The target is a DUF1795 domain-containing protein from Acidobacteriota, possibly just one domain of it.

Target sequence: MRTWALPLLCTVCLFAESAAGVRWTAPAGWKSEGTRPMRAASYAVPATQPDTENGECVVYFFGAGQGGGIEANIERWKGQFQSAGKPPAAKVNKKTVNTLAVTTVDMSGTYTGMGGPMAVQKTARPGYRLLGAIIEAPGGNLFVKFTGPAKTVGANQQRFEQFVASFRKN

The binder is a nanobody, numbered sequentially rather than by an antibody scheme.

Starting sequence: QVQLVESGGGLVQPGRSLRLSCAASGYTFSEDVIAWYRQAPGKQRELVASITSALNTYYADSVKGRFTISRDNGKNTVYLQMNSLKPEDTAVYYCNVVLNDYWGQGTQVTVSS

Structure prediction before any mutation:
Amino acid sequence: MRTWALPLLCTVCLFAESAAGVRWTAPAGWKSEGTRPMRAASYAVPATQPDTENGECVVYFFGAGQGGGIEANIERWKGQFQSAGKPPAAKVNKKTVNTLAVTTVDMSGTYTGMGGPMAVQKTARPGYRLLGAIIEAPGGNLFVKFTGPAKTVGANQQRFEQFVASFRKN
Amino acid sequence: QVQLVESGGGLVQPGRSLRLSCAASGYTFSEDVIAWYRQAPGKQRELVASITSALNTYYADSVKGRFTISRDNGKNTVYLQMNSLKPEDTAVYYCNVVLNDYWGQGTQVTVSS
């Protein structure tokens, strides 16, 4: 007699492949971790040998007009990396994807993010890469952040590009 | 050099209130989305509340109606007012700047008779 509660939760998870008036398709092999507040999607990206850490790709959404501007977010993400002791150069491209304005970002270096609240040491992670996309959707901007060890991110660059190319209006 | 410092935690009896503060140094809040997370021993970290620069808020179902998040960008501080505290609210509470991956060291909240 409890069948309705469980299937309904699973069905809602399927609709989580959309936010802000757009939808997308996750690349094969990326493991969805479902939706959470502020995270319209989260994917674990399997490590590529010799890396041992998975990559992570998150689609953030904070509502119309929220999350900050495009340039502010590029600078914010650059601030999470160091190359020779300073923020790295980022490769930034603007394009149109299925009528959506998209800004993509590519940077590499030592990742200096804190690694979450349970980290007792703030160990720098050399050899990291970020592939980002800021997607201007009808319901507000989506902030796509794919981070991880550089070999793993590099091995998945085409999948990330296909992922971004799949975003389209509902 | 960026630091988020949580304060205001403590030991309180059920039904009482606490106000947590998160003050930033080396970083100035502006268009940031700020969140409070909590983690009890042996449990996964969970989002408690968040607030955008336009003051749009989110609350977890378990705290909705009891907790209030607010921000004062002029003081570079975010607050969590926690009313009607329950033993289930016992956790370390962390402040987070969502898109920057900045976290505080946490403040312990213990609700116990």

The target's site combines strand residues (Tyr60, Tyr111, Phe143, Lys145), helical residues (Asn73, Arg76, Trp77, Gln80) and loops carrying Pro37, Met38, Phe62, Gln66 and Met114 to Met118. Every structure and outcome here is computed, with no binding measurements behind it. Replacements are always in the binder, and each design is compared with its parent, the best design so far.

## Design 1: Tyr27Arg/Tyr58Leu

Tyr27 in CDR1 grazes target Arg76, and Tyr58 in CDR2 rests on target Pro37. Swapped into the starting design, the pair is predicted to impair binding severely. No reliable pose emerges. Arginine may repel Arg76, and leucine loses the ring that suits a proline, but either could be responsible.

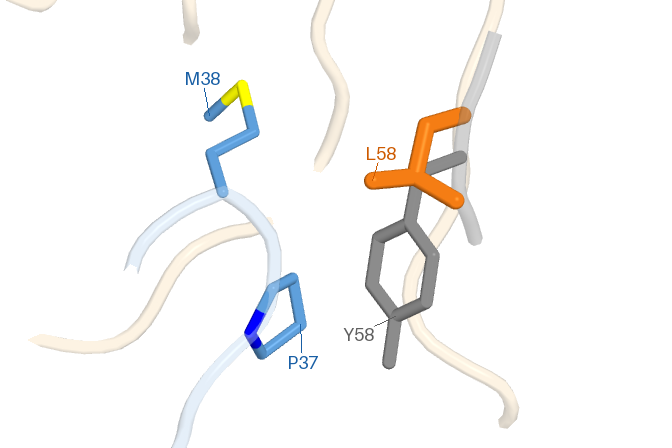
Tyr58Leu beside target Pro37 and Met38, with the old side chain gray, the new one orange and target residues blue. Dashes in these pictures mark polar contacts in a single prediction; the text follows the consensus of the predictions, so the two can differ.

## Design 2: Val33Thr/Ala54Gly

Val33 in CDR1 packs against target Phe62, while the backbone of Ala54 in CDR2 hydrogen-bonds to target Gln66. The predicted effect on binding is an improvement, making this the parent.

Both contacts survive. Tyr27 gains packing and a hydrogen bond with target Arg76, and Leu99's backbone trades target Gln80 for Trp77, though some packing by Glu31 and Leu99 goes. Threonine preserves valine's shape, and glycine may let the loop settle.

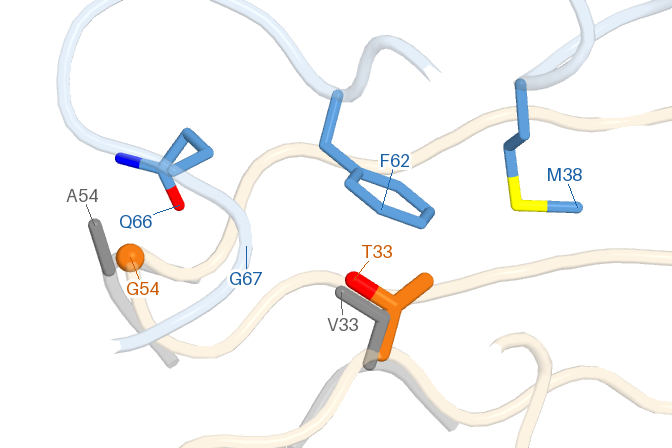
Val33Thr/Ala54Gly with target Met38, Phe62 and Gln66.

## Design 3: Thr52Arg/Asn56Tyr

In CDR2, Thr52 packs against and hydrogen-bonds to target Gln66, while Asn56 skims target Phe62 and Gln66. Computationally, this binder compares very unfavorably with the parent. Its placement is uncertain, perhaps because larger side chains crowd the Gln66 loop.

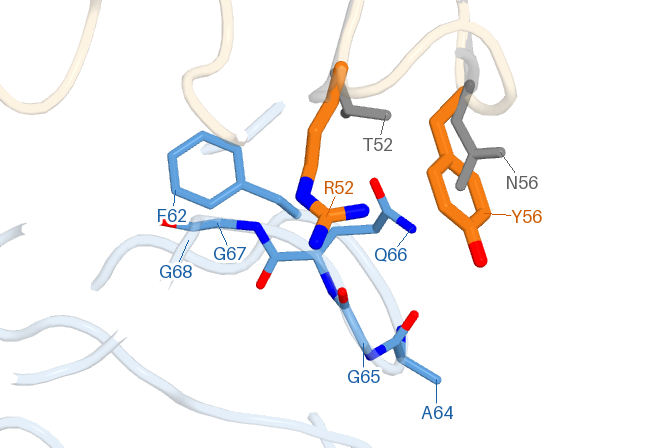
Thr52Arg/Asn56Tyr overlaid on the parent's pose, near target Phe62 and Gln66.

## Design 4: Ser50Tyr/Tyr102Phe

Ser50 in CDR2 lies against target Met38, and Tyr102 in CDR3 against target Gln80. With these replacements, the binder's hold is expected to loosen.

Tyr50 reaches target Pro37 as well as Met38, but Phe102 finds no lasting contact. Leu99's backbone hydrogen-bonds to target Gln80 and releases Lys145, suggesting that the extra packing comes with a less favorable seating of CDR3.

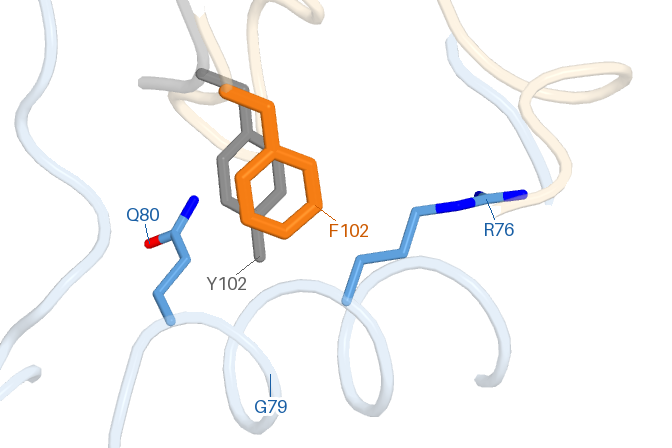
Tyr102Phe near target Arg76 and Gln80.

## Design 5: Ser50Leu/Gly54Pro

Ser50 touches target Met38, and Gly54 makes the backbone hydrogen bond to target Gln66. The resulting nanobody is predicted to be a much looser binder than the parent, without a dependable pose. Proline restricts the backbone and lacks an amide hydrogen, which could upset CDR2; leucine may also be too large.

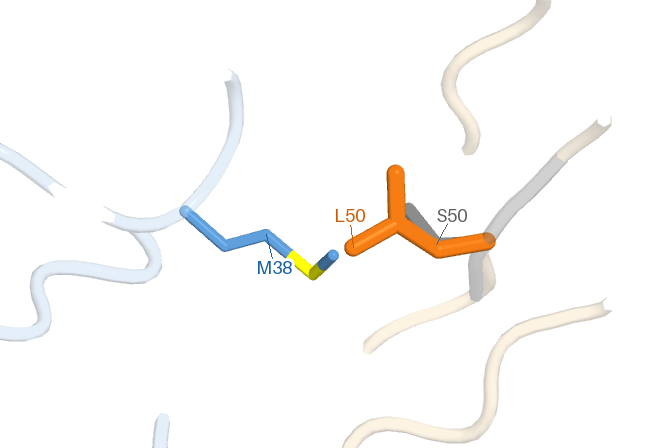
Ser50Leu overlaid on the parent's pose, beside target Met38.

## Design 6: Asn100Gln/Tyr102Met

In CDR3, Asn100 packs against target Arg76 and hydrogen-bonds through its backbone to target Gln80, which Tyr102 also touches. Swapped into the parent, the pair boosts predicted binding and is carried forward.

Gln100 keeps the Arg76 packing and adds a hydrogen bond to target Asn73, while Met102 only brushes target Gln80 and Met114. Glutamine's longer reach is a plausible explanation, though the replacements are not tested separately.

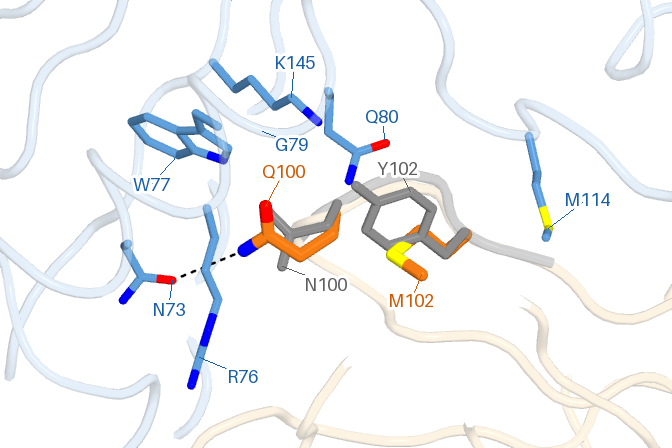
Asn100Gln/Tyr102Met with target Asn73, Arg76, Gln80 and Met114.

## Design 7: Thr33Trp/Thr52Leu

Thr33 sits against target Phe62, and Thr52 hydrogen-bonds to target Gln66. The computed effect on binding is a large reduction, and the complex cannot be modelled with confidence. Tryptophan probably needs more room than is available, and leucine has no hydroxyl to offer Gln66.

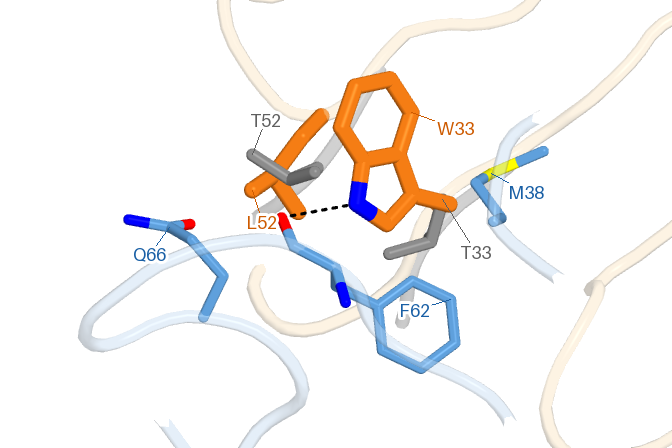
Thr33Trp/Thr52Leu with target Met38, Phe62 and Gln66.

## Design 8: Asp32Asn/Ser50Glu

Asp32 in CDR1 forms a salt bridge with target Arg76, and Ser50 contacts target Met38. In the calculation, this design binds far less favorably than the parent.

Neutral Asn32 hardly reaches Arg76. Glu50 keeps Met38 and forms a salt bridge with target Arg39, but Leu47 and Val98 lose Met38, and Thr52's packing shifts there from Gln66. The new ion pair apparently cannot repay the lost one and the disturbed packing.

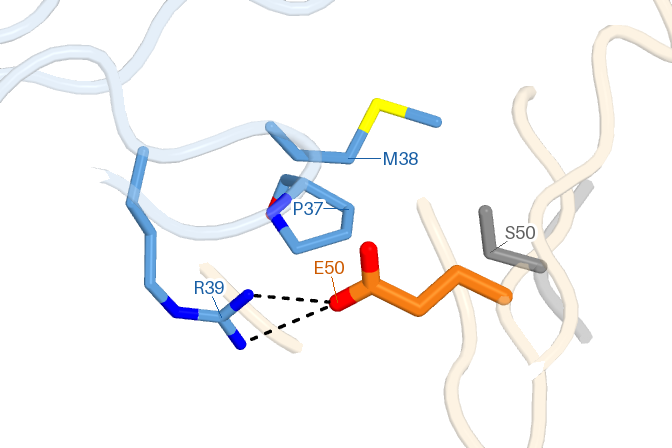
Ser50Glu with target Pro37, Met38 and Arg39.

## Design 9: Thr28Asn/Asp101Glu

Thr28 in CDR1 has no persistent target contact, while Asp101 in CDR3 hydrogen-bonds to target Tyr111. With both replaced, the hold is predicted to loosen greatly. No trustworthy pose results. Glutamate keeps the charge but may overshoot Tyr111, although an effect of Asn28 cannot be excluded.

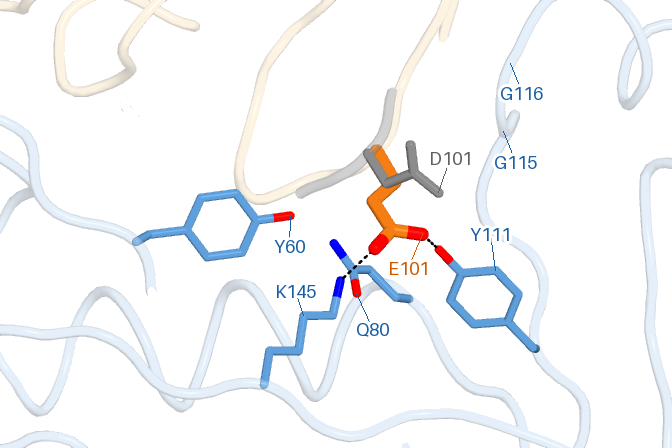
Asp101Glu near target Tyr111, Gly115 and Lys145.

## Design 10: Asp32Glu/Ala35Phe

Asp32 pairs with target Arg76, and Ala35, also in CDR1, lightly touches target Met38. This design is modelled as a far weaker binder than the parent, with its docking unresolved. The longer acid may misalign the salt bridge, or phenylalanine may fill space that Met38 needs.

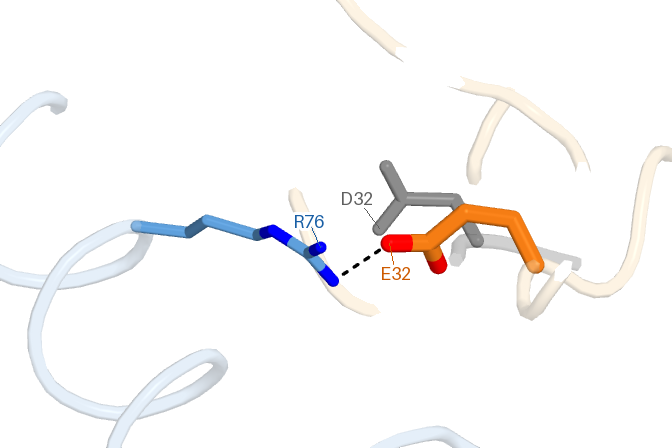
Asp32Glu beside target Arg76.

## Design 11: Thr33Ser/Tyr58Asp

Thr33 packs against target Phe62, and Tyr58 against target Pro37. Introduced into the parent, these replacements sharply impair predicted binding.

Ser33 still meets Phe62, but Asp58 scarcely reaches Pro37. Leu47 also loses target Met38, and Asp101 its hydrogen bond to target Tyr111. Trading an aromatic ring for a small acid beside a nonpolar patch is the likelier cause.

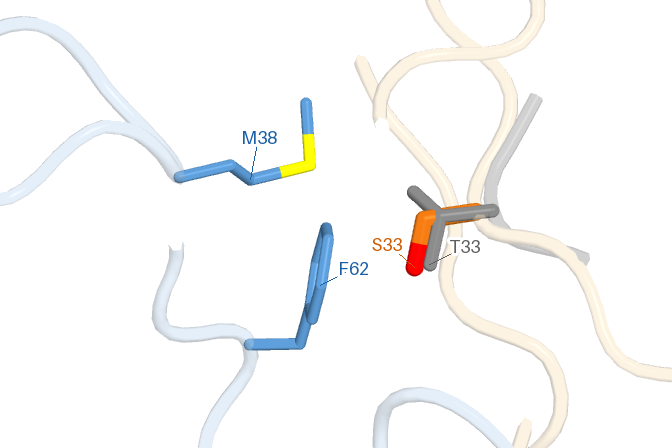
Thr33Ser with target Met38 and Phe62.

## Design 12: Asp32Thr/Val98Asn

Asp32 supplies the salt bridge to target Arg76, while Val98 in CDR3 nestles against target Met38, Tyr60 and Phe62. The expected effect on binding is a steep reduction. There is no convincing pose. Threonine removes the charge and asparagine puts a polar amide in a hydrophobic cluster, so both are suspects.

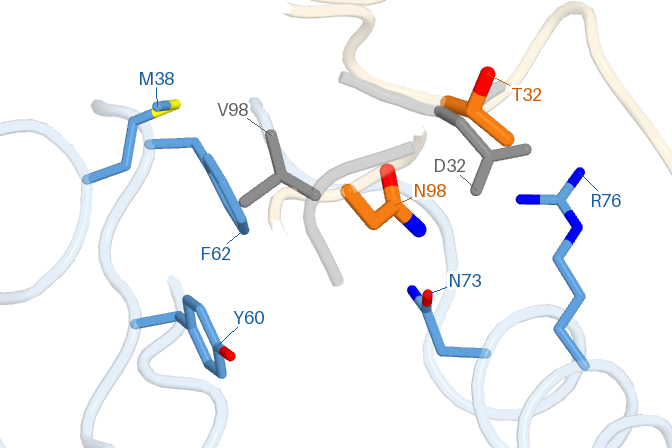
Asp32Thr/Val98Asn overlaid on the parent's pose, with target Met38, Tyr60, Phe62 and Arg76.

## Design 13: Thr28Val/Val98Pro

Thr28 makes no regular contact, whereas Val98 touches target Met38, Tyr60 and Phe62. Computationally, the binder compares favorably with the parent and replaces it.

Val28 just grazes target Arg76, and Pro98 retains only Met38, so the contacts do not explain the gain. Proline might hold CDR3 in a suitable shape while staying nonpolar.

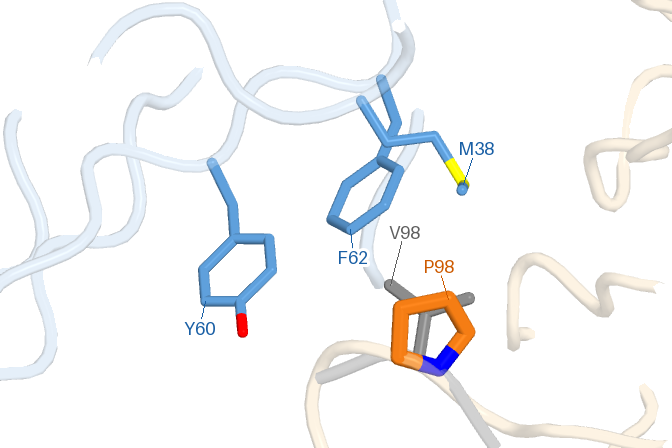
Val98Pro with target Met38, Tyr60 and Phe62.

## Design 14: Val28Tyr/Gln100Glu

Val28 is at the edge of target Arg76. Gln100 packs against that arginine and hydrogen-bonds to target Asn73 and, through its backbone, Gln80. With these replacements, the hold should loosen markedly, according to the prediction.

The pose is left in doubt. An acid near arginine looks attractive, but glutamate cannot donate a side-chain hydrogen bond and is costly to bury. Tyrosine's bulk may also matter.

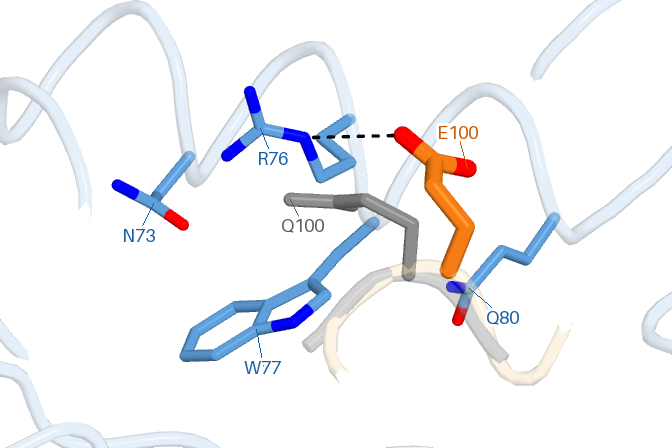
Gln100Glu with target Asn73, Arg76, Trp77 and Gln80.

## Design 15: Leu99Glu/Gln100Asn

Leu99 in CDR3 packs among target Tyr60, Phe62, Trp77 and Phe143, its backbone hydrogen-bonding to Trp77 and Lys145. Gln100 contacts target Asn73, Arg76 and Gln80. The result is predicted to be a much looser binder than the parent, with no well-defined pose. Since earlier parents accommodate Asn100, the main problem is probably a charge in the aromatic pocket.

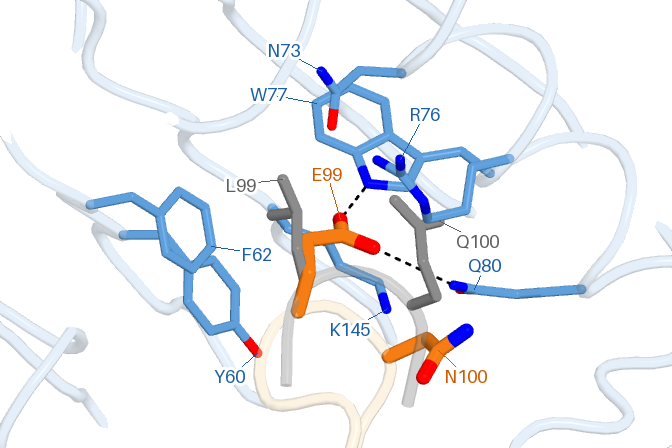
Leu99Glu/Gln100Asn with target Tyr60, Phe62, Asn73 and Trp77.

## What the target wants

The best overall is design 13, carrying Thr28Val/Val33Thr/Ala54Gly/Val98Pro/Asn100Gln/Tyr102Met. It has a confidently modelled interface and is predicted to bind far better than the start.

Final sequence: QVQLVESGGGLVQPGRSLRLSCAASGYVFSEDTIAWYRQAPGKQRELVASITSGLNTYYADSVKGRFTISRDNGKNTVYLQMNSLKPEDTAVYYCNVPLQDMWGQGTQVTVSS

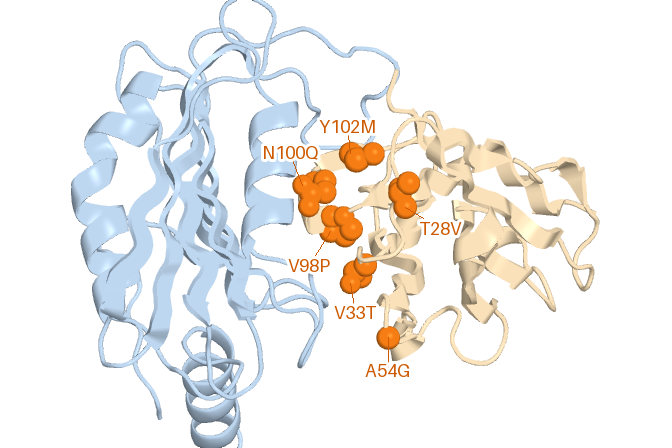
The final complex, with the target pale blue, the binder pale orange and side chains that differ from the start as orange spheres.

Because replacements come in pairs, preferences at single positions remain inferences. The predictions favor a hydrophobic Leu99 in the target's aromatic pocket, with a compact nonpolar residue such as Pro98 beside it. Around that core they favor well-fitted polar groups: Asp32 and Tyr27 on target Arg76, Gln100 on target Asn73, Asp101 on target Tyr111, and Thr52 and the Gly54 backbone on target Gln66.

The favored design also covers target Pro37 with Tyr58 and Leu47, and keeps Thr33 and Ser50 small beside target Met38. Its framework Arg45, Tyr94 and Trp103 rest on target Pro117, although none is varied here.

The predictions argue against bulk at binder positions 33, 35, 50 and 52, polar or charged side chains at 98 and 99, losing the ring at 58, and neutralizing Asp32 or lengthening either interface aspartate.